Side-chain replacements in a minibinder against an EfeO-type cupredoxin-like protein

The site posed a problem of mixed chemistry: leucine and alanine side chains on strands and an adjoining loop lay among arginine, lysine, histidine and aspartate. Covering nonpolar surface releases water, but covering a charged group is costly unless it finds a partner. The target was an EfeO-type cupredoxin-like domain-containing protein from Gammaproteobacteria, and the binder was a 72-residue, four-helix miniprotein. All structures and binding effects described here were computed, and none was measured.

Target sequence: MKKMPLLIALLTCSLFDAHAAMDHSGHRGNGNAAMGGASCVRPQLSKMQPAHLSTVAPGSAFSFVVSNLDDPEQVSVQIKKQDVDVVSEFKDPFYVVKGKIPDSLHNTAARVDVKIDSKIPSCRAADGWLLKISEN

Starting binder sequence: DSMEDWVRRDLRRLVRRILRSGGLSRRVRRILRELERAVERGATPRRIRRFIRRLRREGLPEEDVQFFEALL

Computed backbone of the complex, before any changes:
Amino acid sequence: MKKMPLLIALLTCSLFDAHAAMDHSGHRGNGNAAMGGASCVRPQLSKMQPAHLSTVAPGSAFSFVVSNLDDPEQVSVQIKKQDVDVVSEFKDPFYVVKGKIPDSLHNTAARVDVKIDSKIPSCRAADGWLLKISEN
Amino acid sequence: DSMEDWVRRDLRRLVRRILRSGGLSRRVRRILRELERAVERGATPRRIRRFIRRLRREGLPEEDVQFFEALL
């Protein structure tokens, strides 16, 4: 007779939470995995400032919120394909990421391109929004 | 060329926003709806740029053209 107690208790929570099944609790790409596990809830951007499709001056501040972020060093930002330095502040349970629109950008539409990198594919994300950058 | 999913999403959102804003000719609106469907069907950036060139020729405001170009 096969021995039933196969240390299932060690992995029981993992079996129900099935790594392939991301959480459906109202957020896309969500998972049941704890922070730093074999999978994670996919990071999501929100509260982009300045607002999508708005007009702002060169050098203006921008910010966004990231949920489900394990490591703020994973965040990179490009504006109109230029790398932009950012500072991240933990505001439990989210990170607020802040930066500055390059002073060199004038009178142009620009994509704010945000990437969150990870060795674990379910922890990667890409998102962004559009701004119009005024002459001055 | 492939596009990231959020770019494809935001192309469709931009089309819908422009359509809601009004003040467009019937021809421009038709081209915009064709563009939205093409994006939904996985159109390449090259094909999308052809739509944008048509839209510019037919009088889409330059600000909107620039937003489309910024996504690509």
């Amino acid at each position: 007779m096969k021995k039933m107690p196969l240390l299932i208790a060690l992995l029981t929570c993992s079996l129900f939470d099935a790594h392939a099944a991301m959480d459906h609790s109202g957020h896309r790409g969500n998972g049941n995995a704890a922070m730093g596990g074999a999978s994670c809830v996919r990071p999501q951007l929100s509260k982009m400032q300045p607002a999508h499709l708005s007009t702002v001056a060169p050098g203006s501040a921008f910010s966004f919120v990231v949920s489900n972020l394990d490591d703020p060093e994973q965040v990179s930002v490009q504006i109109k394909k230029q790398d932009v330095d950012v500072v991240s502040e933990f505001k439990d349970p989210f990170y607020v990421v802040k930066g500055k629109i390059p002073d060199s950008l004038h009178n142009t539409a620009a994509r704010v391109d945000v990437k969150i990198d990870s060795k674990i594919p379910s922890c990667r994300a890409a998102d962004g929004w559009l701004l119009k950058i005024s002459e001055n | 060329d492939s596009m990231e999913d959020w770019v494809r999403r935001d192309l469709r959102r931009l089309v819908r926003r422009i359509l809601r804003s009004g003040g467009l000719s019937r021809r421009v609106r038709r081209i915009l709806r064709e563009l939205e469907r093409a994006v939904e069907r996985g159109a390449t950036p090259r094909r999308i740029r052809r739509f944008i060139r048509r839209l510019r020729r037919e009088g889409l405001p330059e600000e909107d053209v620039q937003f489309f170009e910024a996504l690509l």

Each mutant was built from, and compared with, the best design up to that point, called the reference. Residues belong to the binder unless identified as the target's.

1. Q66M/F67L/L72W scored below the starting design, which remained the reference. F67, on helix 4, had lain against target L53, A109, L130, L131 and K132, whereas the smaller leucine reached only L53 and K132. M66 gained packing on target T108, W72 at the chain end only grazed target R111, and the binder shifted. Reduced coverage at position 67 was a plausible cause, although the replacements were not separated.

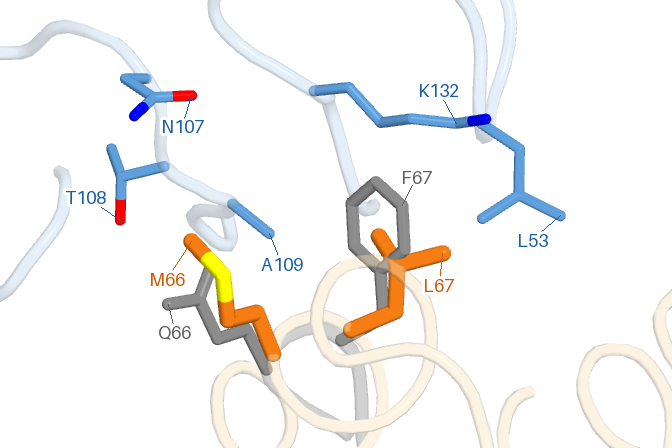
F67L and Q66M near target L53, T108, A109 and K132, with old side chains in gray, new ones in orange and target residues in blue. These views use one predicted model apiece and draw its polar contacts as dashes; the text follows the consensus of the predictions, so the two can differ.

2. With R9W/F67K/L71F, computed binding went down sharply, and no reliable pose emerged. R9 on helix 1 had formed a salt bridge with target D127, which tryptophan cannot do. Lysine at 67 put a charge where a ring had covered nonpolar surface, close to the like-charged target K132. L71 had packed on target L130 and hydrogen-bonded to R111 through backbone. Any of these replacements could have contributed, and none was kept.

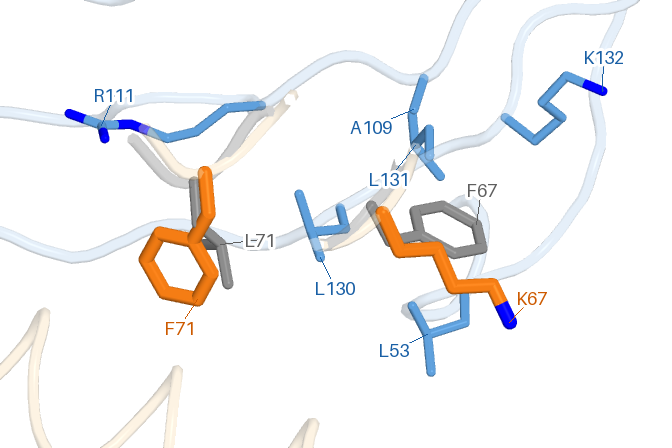
F67K and L71F laid onto the reference pose, beside target L53, A109, R111, L130 and K132.

3. R17E scored above the starting design and became the reference. Arginine at this helix 1 position had only packed against target L53. Glutamate kept that packing and added a hydrogen bond to target H52, suggesting that an acceptor suited this loop. The gain came even though W6 lost contact with target D113 and D10 moved near the like-charged target D127.

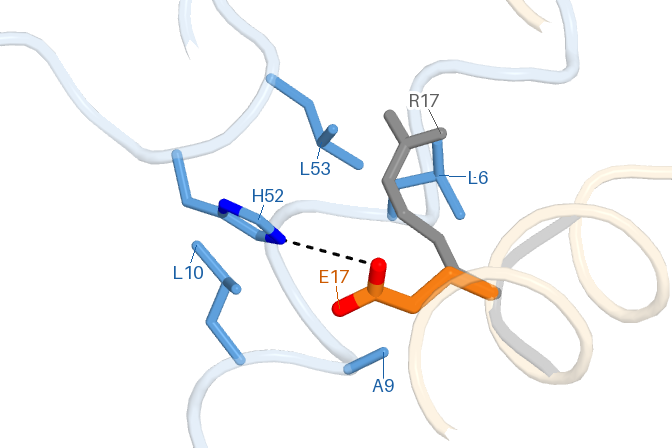
R17E beside target H52 and L53.

4. D10Y/R20M/A70F was far inferior by the score and could not be placed with confidence. Tyrosine removed the charge with which D10, on helix 1, had formed a salt bridge to target R111. A70 on helix 4 had sat against target A109 and A110, where a phenyl ring may have lacked room. R20 had no stable contact. The reference was unchanged.

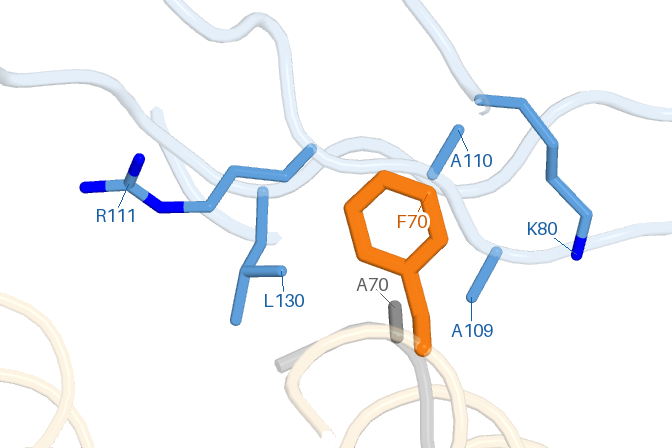
A70F laid onto the reference pose, near target A109, A110, R111 and L130.

5. R13K/P45L/E63D was expected to be a stronger binder, and all three replacements were carried forward. E63 on helix 4 had made no lasting contact, but the shorter aspartate formed a salt bridge with target K132, perhaps by holding its carboxylate in a better position. Positions 13 and 45 stayed off the target, although leucine in place of proline could have altered helix 3. The salt bridge was the most visible explanation, but it was not tested alone.

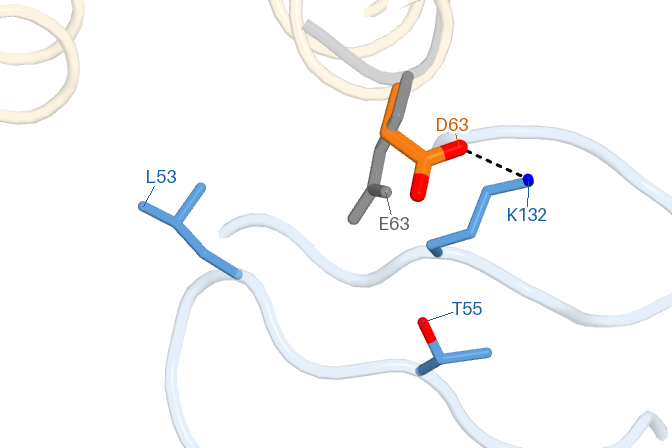
E63D with target L53, T55 and K132.

6. Computed binding fell steeply for L14K/D63G/L71F, which lacked a dependable pose and was discarded. L14 on helix 1 and L71 on helix 4 had both rested on target L130, and they were exchanged for a charged chain and a bulkier ring. Glycine removed the carboxylate that had paired with target K132, and it also tends to destabilize helices.

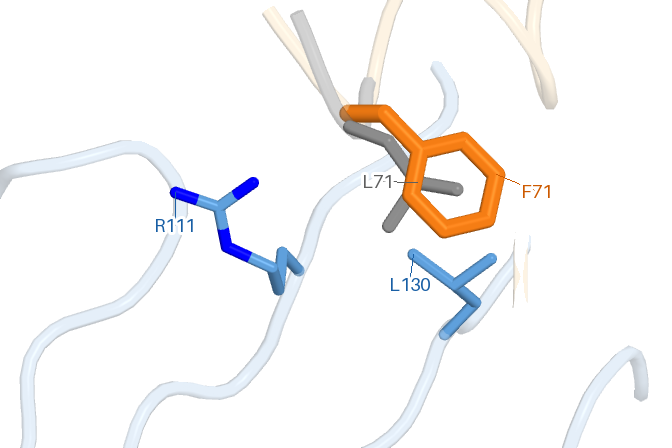
L71F beside target R111 and L130.

7. The reversion E17R scored far below the reference, so E17 stayed. Arginine still packed on target L53, but the hydrogen bond to H52 disappeared. Other contacts along helix 1 changed too: D10 lost its salt bridge to target R111 and L14 left target L130, while E4 paired with target K115 and W6 touched target D127. This suggested that residue 17 helped set the position of the whole helix.

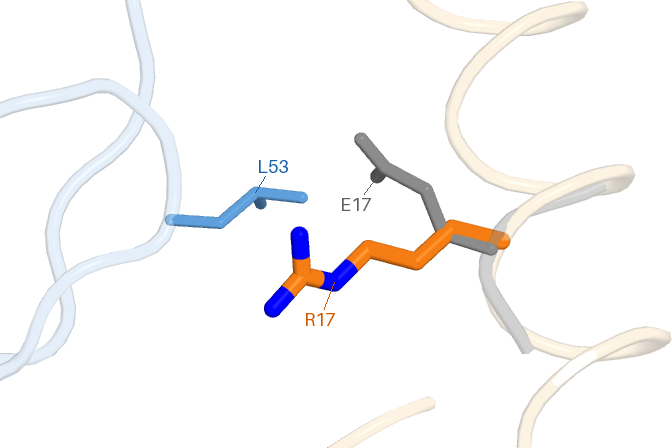
E17R beside target L53.

8. E17S/A70V was expected to be a much weaker binder and was not adopted. Serine can form hydrogen bonds, but it made none to target H52 and scarcely reached L53, presumably because it was too short. V70 kept the contacts with target A109 and A110 and extended to R111 and L130. That wider contact did not rescue the mutant, and the effect of valine alone remained unknown.

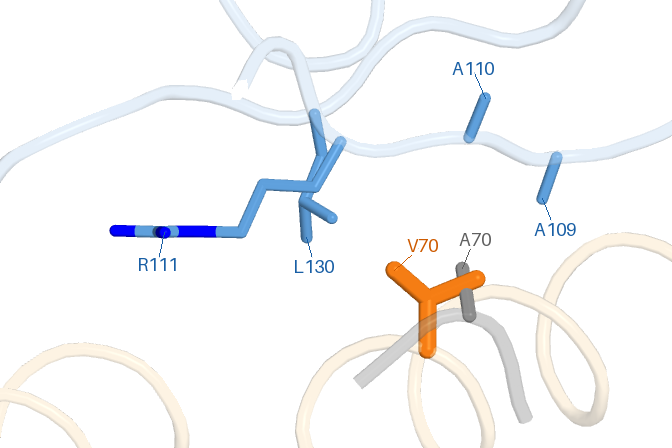
A70V against target A109, A110, R111 and L130.

9. E17I was also far inferior to the reference by the score. Isoleucine packed on target L53 but had no polar group for H52, and the helix 1 contacts rearranged as they had with arginine. A basic and a nonpolar residue had thus failed alike, which pointed to the loss of the glutamate's hydrogen bond more than to repulsion of arginine. E17 was retained.

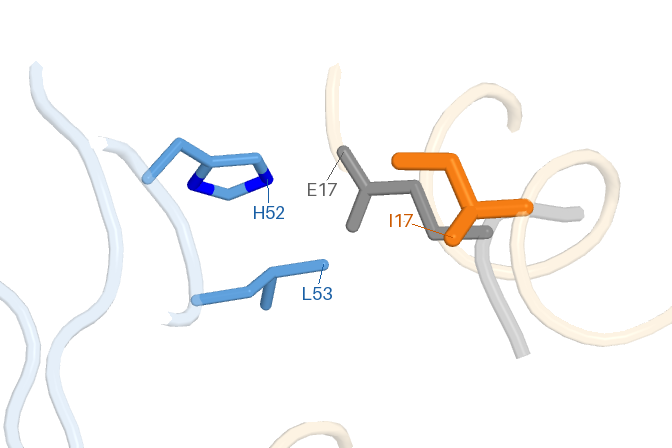
E17I next to target H52 and L53.

10. Computed binding went up with M3L/R29Q/D64Y, the next reference. None of these positions, in the N-terminal loop, helix 2 and helix 4 respectively, had a stable target contact before or after. L14 gained packing on target L53, which may have reflected a small change in how the binder sat, but the contacts did not reveal which replacement mattered.

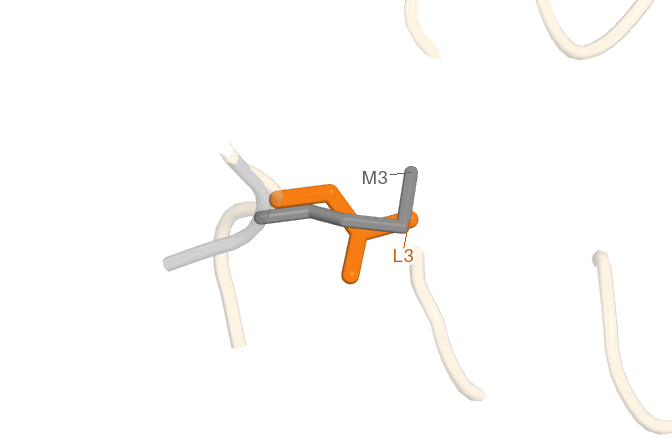
M3L, with no target residue close enough to be drawn.

11. D10S/E17R/F67I scored far below the reference, yielded no trustworthy pose and was dropped. It removed the acidic partners of target R111 and H52 and put a branched aliphatic side chain in place of the ring at 67. E17R had already been strongly unfavorable alone, so little could be inferred about the other two replacements.

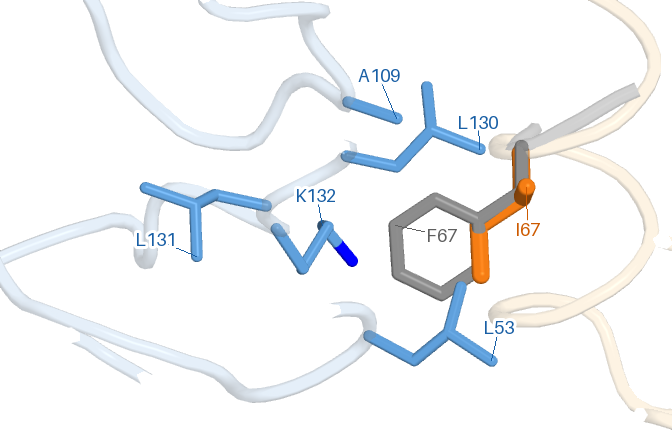
F67I laid onto the reference pose, near target L53, A109, L130, L131 and K132.

12. V7A/V15S was superior by the score and became the reference. Both positions were on helix 1, and neither touched the target consistently in either design, so the contacts left the gain unexplained. Alanine favors helices more than valine does, which offered one possible indirect reason.

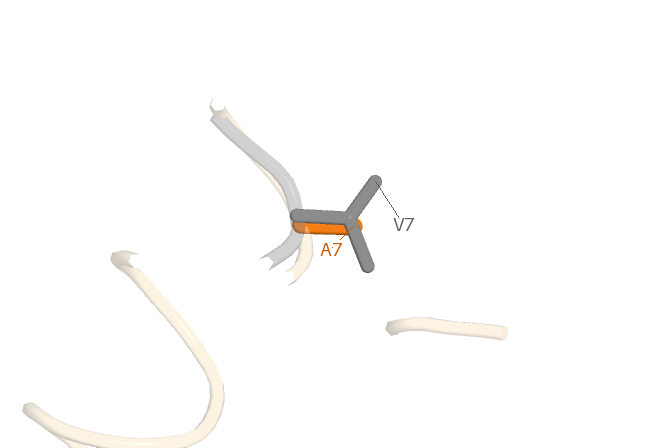
V7A, with no target residue within drawing distance.

13. For D5F/D10Y/F67Y, computed binding went down by a large margin, and the reference stood. Y67 hydrogen-bonded to the backbone of target L53 and kept most of the phenylalanine's packing, though not that on L131. Y10 packed on target H52 instead of pairing with R111, and F5 stayed off the target. In the shifted pose, E4 paired with target R111, but E17 lost its hydrogen bond to target H52, Q66 lost one to target K132, and L14 left target L130. The new contacts apparently did not make up for those displaced.

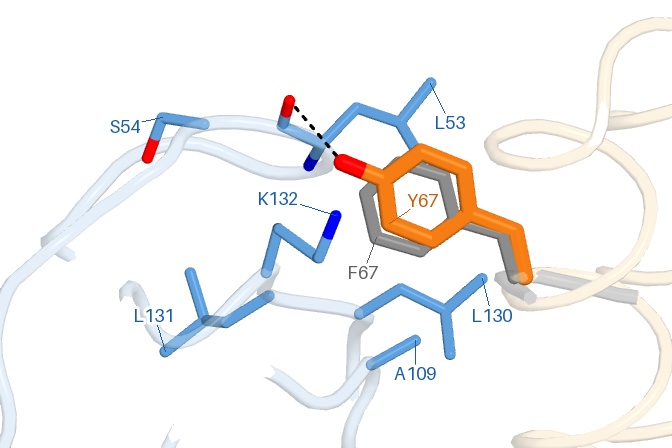
F67Y among target L53, S54, A109, L130, L131 and K132.

14. D10I/F67Y/L71H was expected to be a far weaker binder; its placement was uncertain and it was set aside. Isoleucine could not supply the salt bridge to target R111, while tyrosine and histidine brought polar groups to positions that had covered target L130. Lost charge pairing and the cost of burying polar atoms were both reasonable explanations.

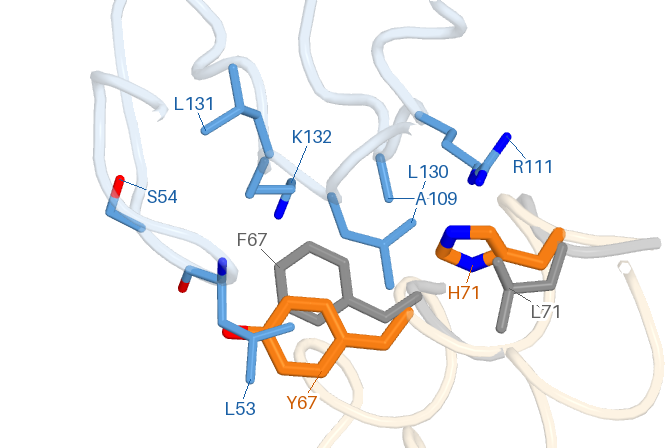
F67Y and L71H laid onto the reference pose, near target L53, R111, L130 and K132.

15. D1S scored about level with the reference and was not carried forward. Neither aspartate nor serine at the N-terminus made a lasting target contact. The pose shifted, but the charge at this position appeared to matter little.

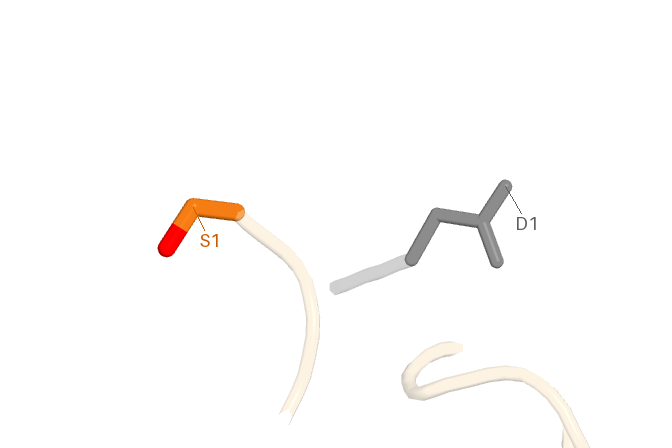
D1S, with no target residue near enough to be shown.

16. A70R/L71I scored well below the reference, by a large margin, and was rejected. R70 still packed on target A109 and A110 but brought its positive charge near target K80. I71 kept contact with target L130, and Q66 lost its hydrogen bond to target K132. Charge repulsion was a likely contributor, although the different branching of isoleucine could also have disturbed helix 4.

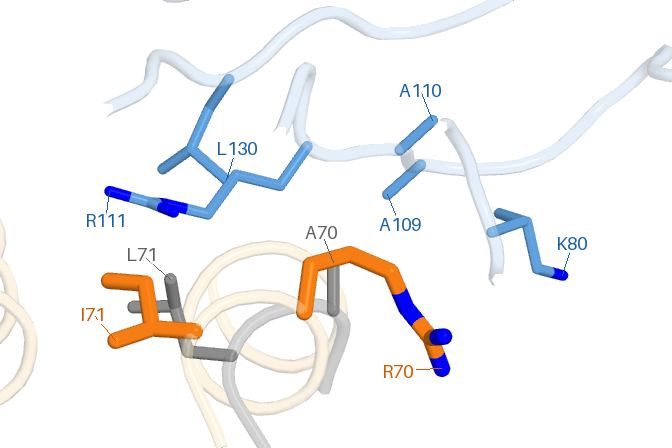
A70R and L71I beside target K80, A109, A110, R111 and L130.

17. V28T left computed binding essentially unchanged, and valine was kept. Threonine resembles valine in size and shape, and neither engaged the target from this helix 2 position.

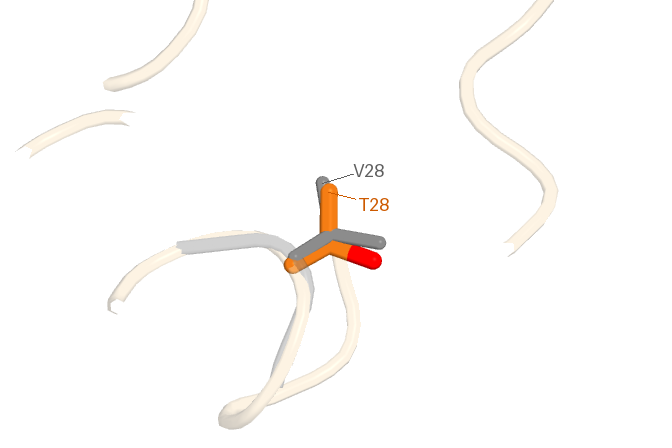
V28T, with no target residue in drawing range.

18. E4K/W6Q/F67N was far inferior by the score, gave no credible pose and was not kept. W6 on helix 1 had packed on target R111, a good match because aromatic rings can lie against arginine. Both it and F67 were exchanged for smaller, polar amides, which probably removed much of the buried surface. E4 had only brushed target M1 and K2.

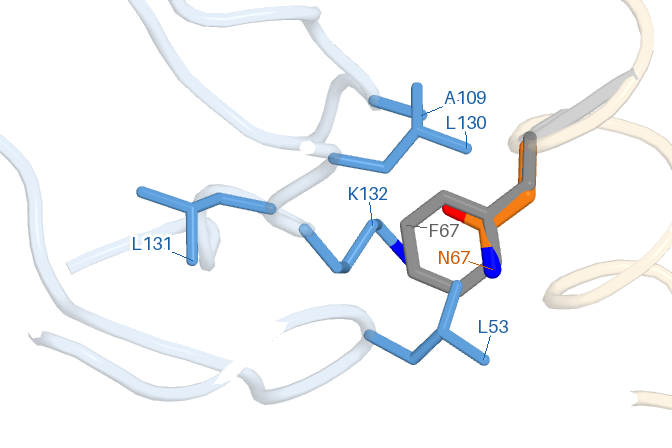
F67N laid onto the reference pose, near target L53, A109, L130, L131 and K132.

19. W6F/I18A/F67L was expected to be a much weaker binder than the reference. F6 still packed on target R111, and position 18 made no stable target contact, although alanine might have loosened the binder's own packing. L67 reached target L53, A109 and K132 but, as in mutant 1, missed L130 and L131. The pose shifted and Q66 lost its hydrogen bond to target K132. Leucine again appeared too small for this surface, but it was never tested alone.

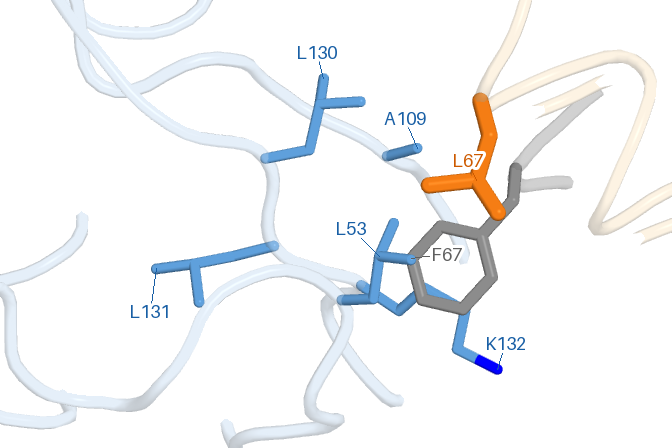
F67L near target L53, A109, L130, L131 and K132.

The best design was mutant 12, which carried M3L/V7A/R13K/V15S/R17E/R29Q/P45L/E63D/D64Y. It scored far above the starting design, and its interface was predicted with confidence.

Final binder sequence: DSLEDWARRDLRKLSREILRSGGLSRRVQRILRELERAVERGATLRRIRRFIRRLRREGLPEDYVQFFEALL

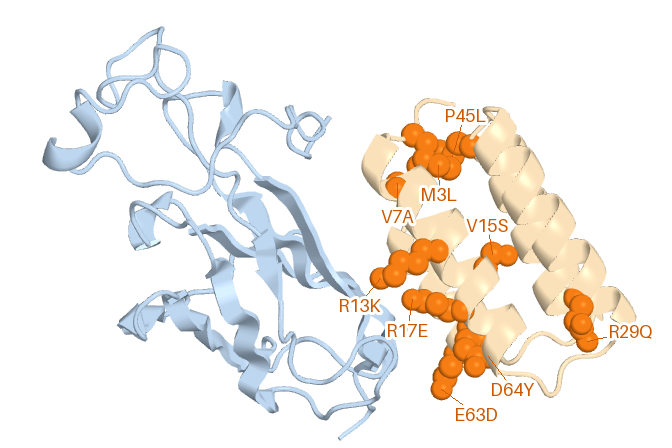
The final complex, with the target in pale blue, the binder in pale orange and side chains that differ from the start as orange spheres.

The predictions favored a nonpolar center with matched polar groups around it, presented by helices 1 and 4. In the center, F67 spanned target L53, A109 and L130 to K132, L14 covered target L53 and L130, L71 rested on target L130, and the small A70 fitted against target A109 and A110. Every mutant that altered these positions scored lower, though each carried more than one replacement. At the edge, the best-supported preference was for glutamate at 17, hydrogen-bonded to target H52. Aspartates at 10 and 63 paired with target R111 and K132 respectively, while W6 packed on that arginine and Q66 hydrogen-bonded to that lysine.

The predictions argued against losing the acidic partners, especially at 17, against smaller or more polar residues at 67, and against charges on the nonpolar center. They also suggested avoiding bulky or basic residues at 70 and keeping leucine at 71. Positions away from the interface were worth varying, since some improved computed binding, for reasons the contacts did not establish.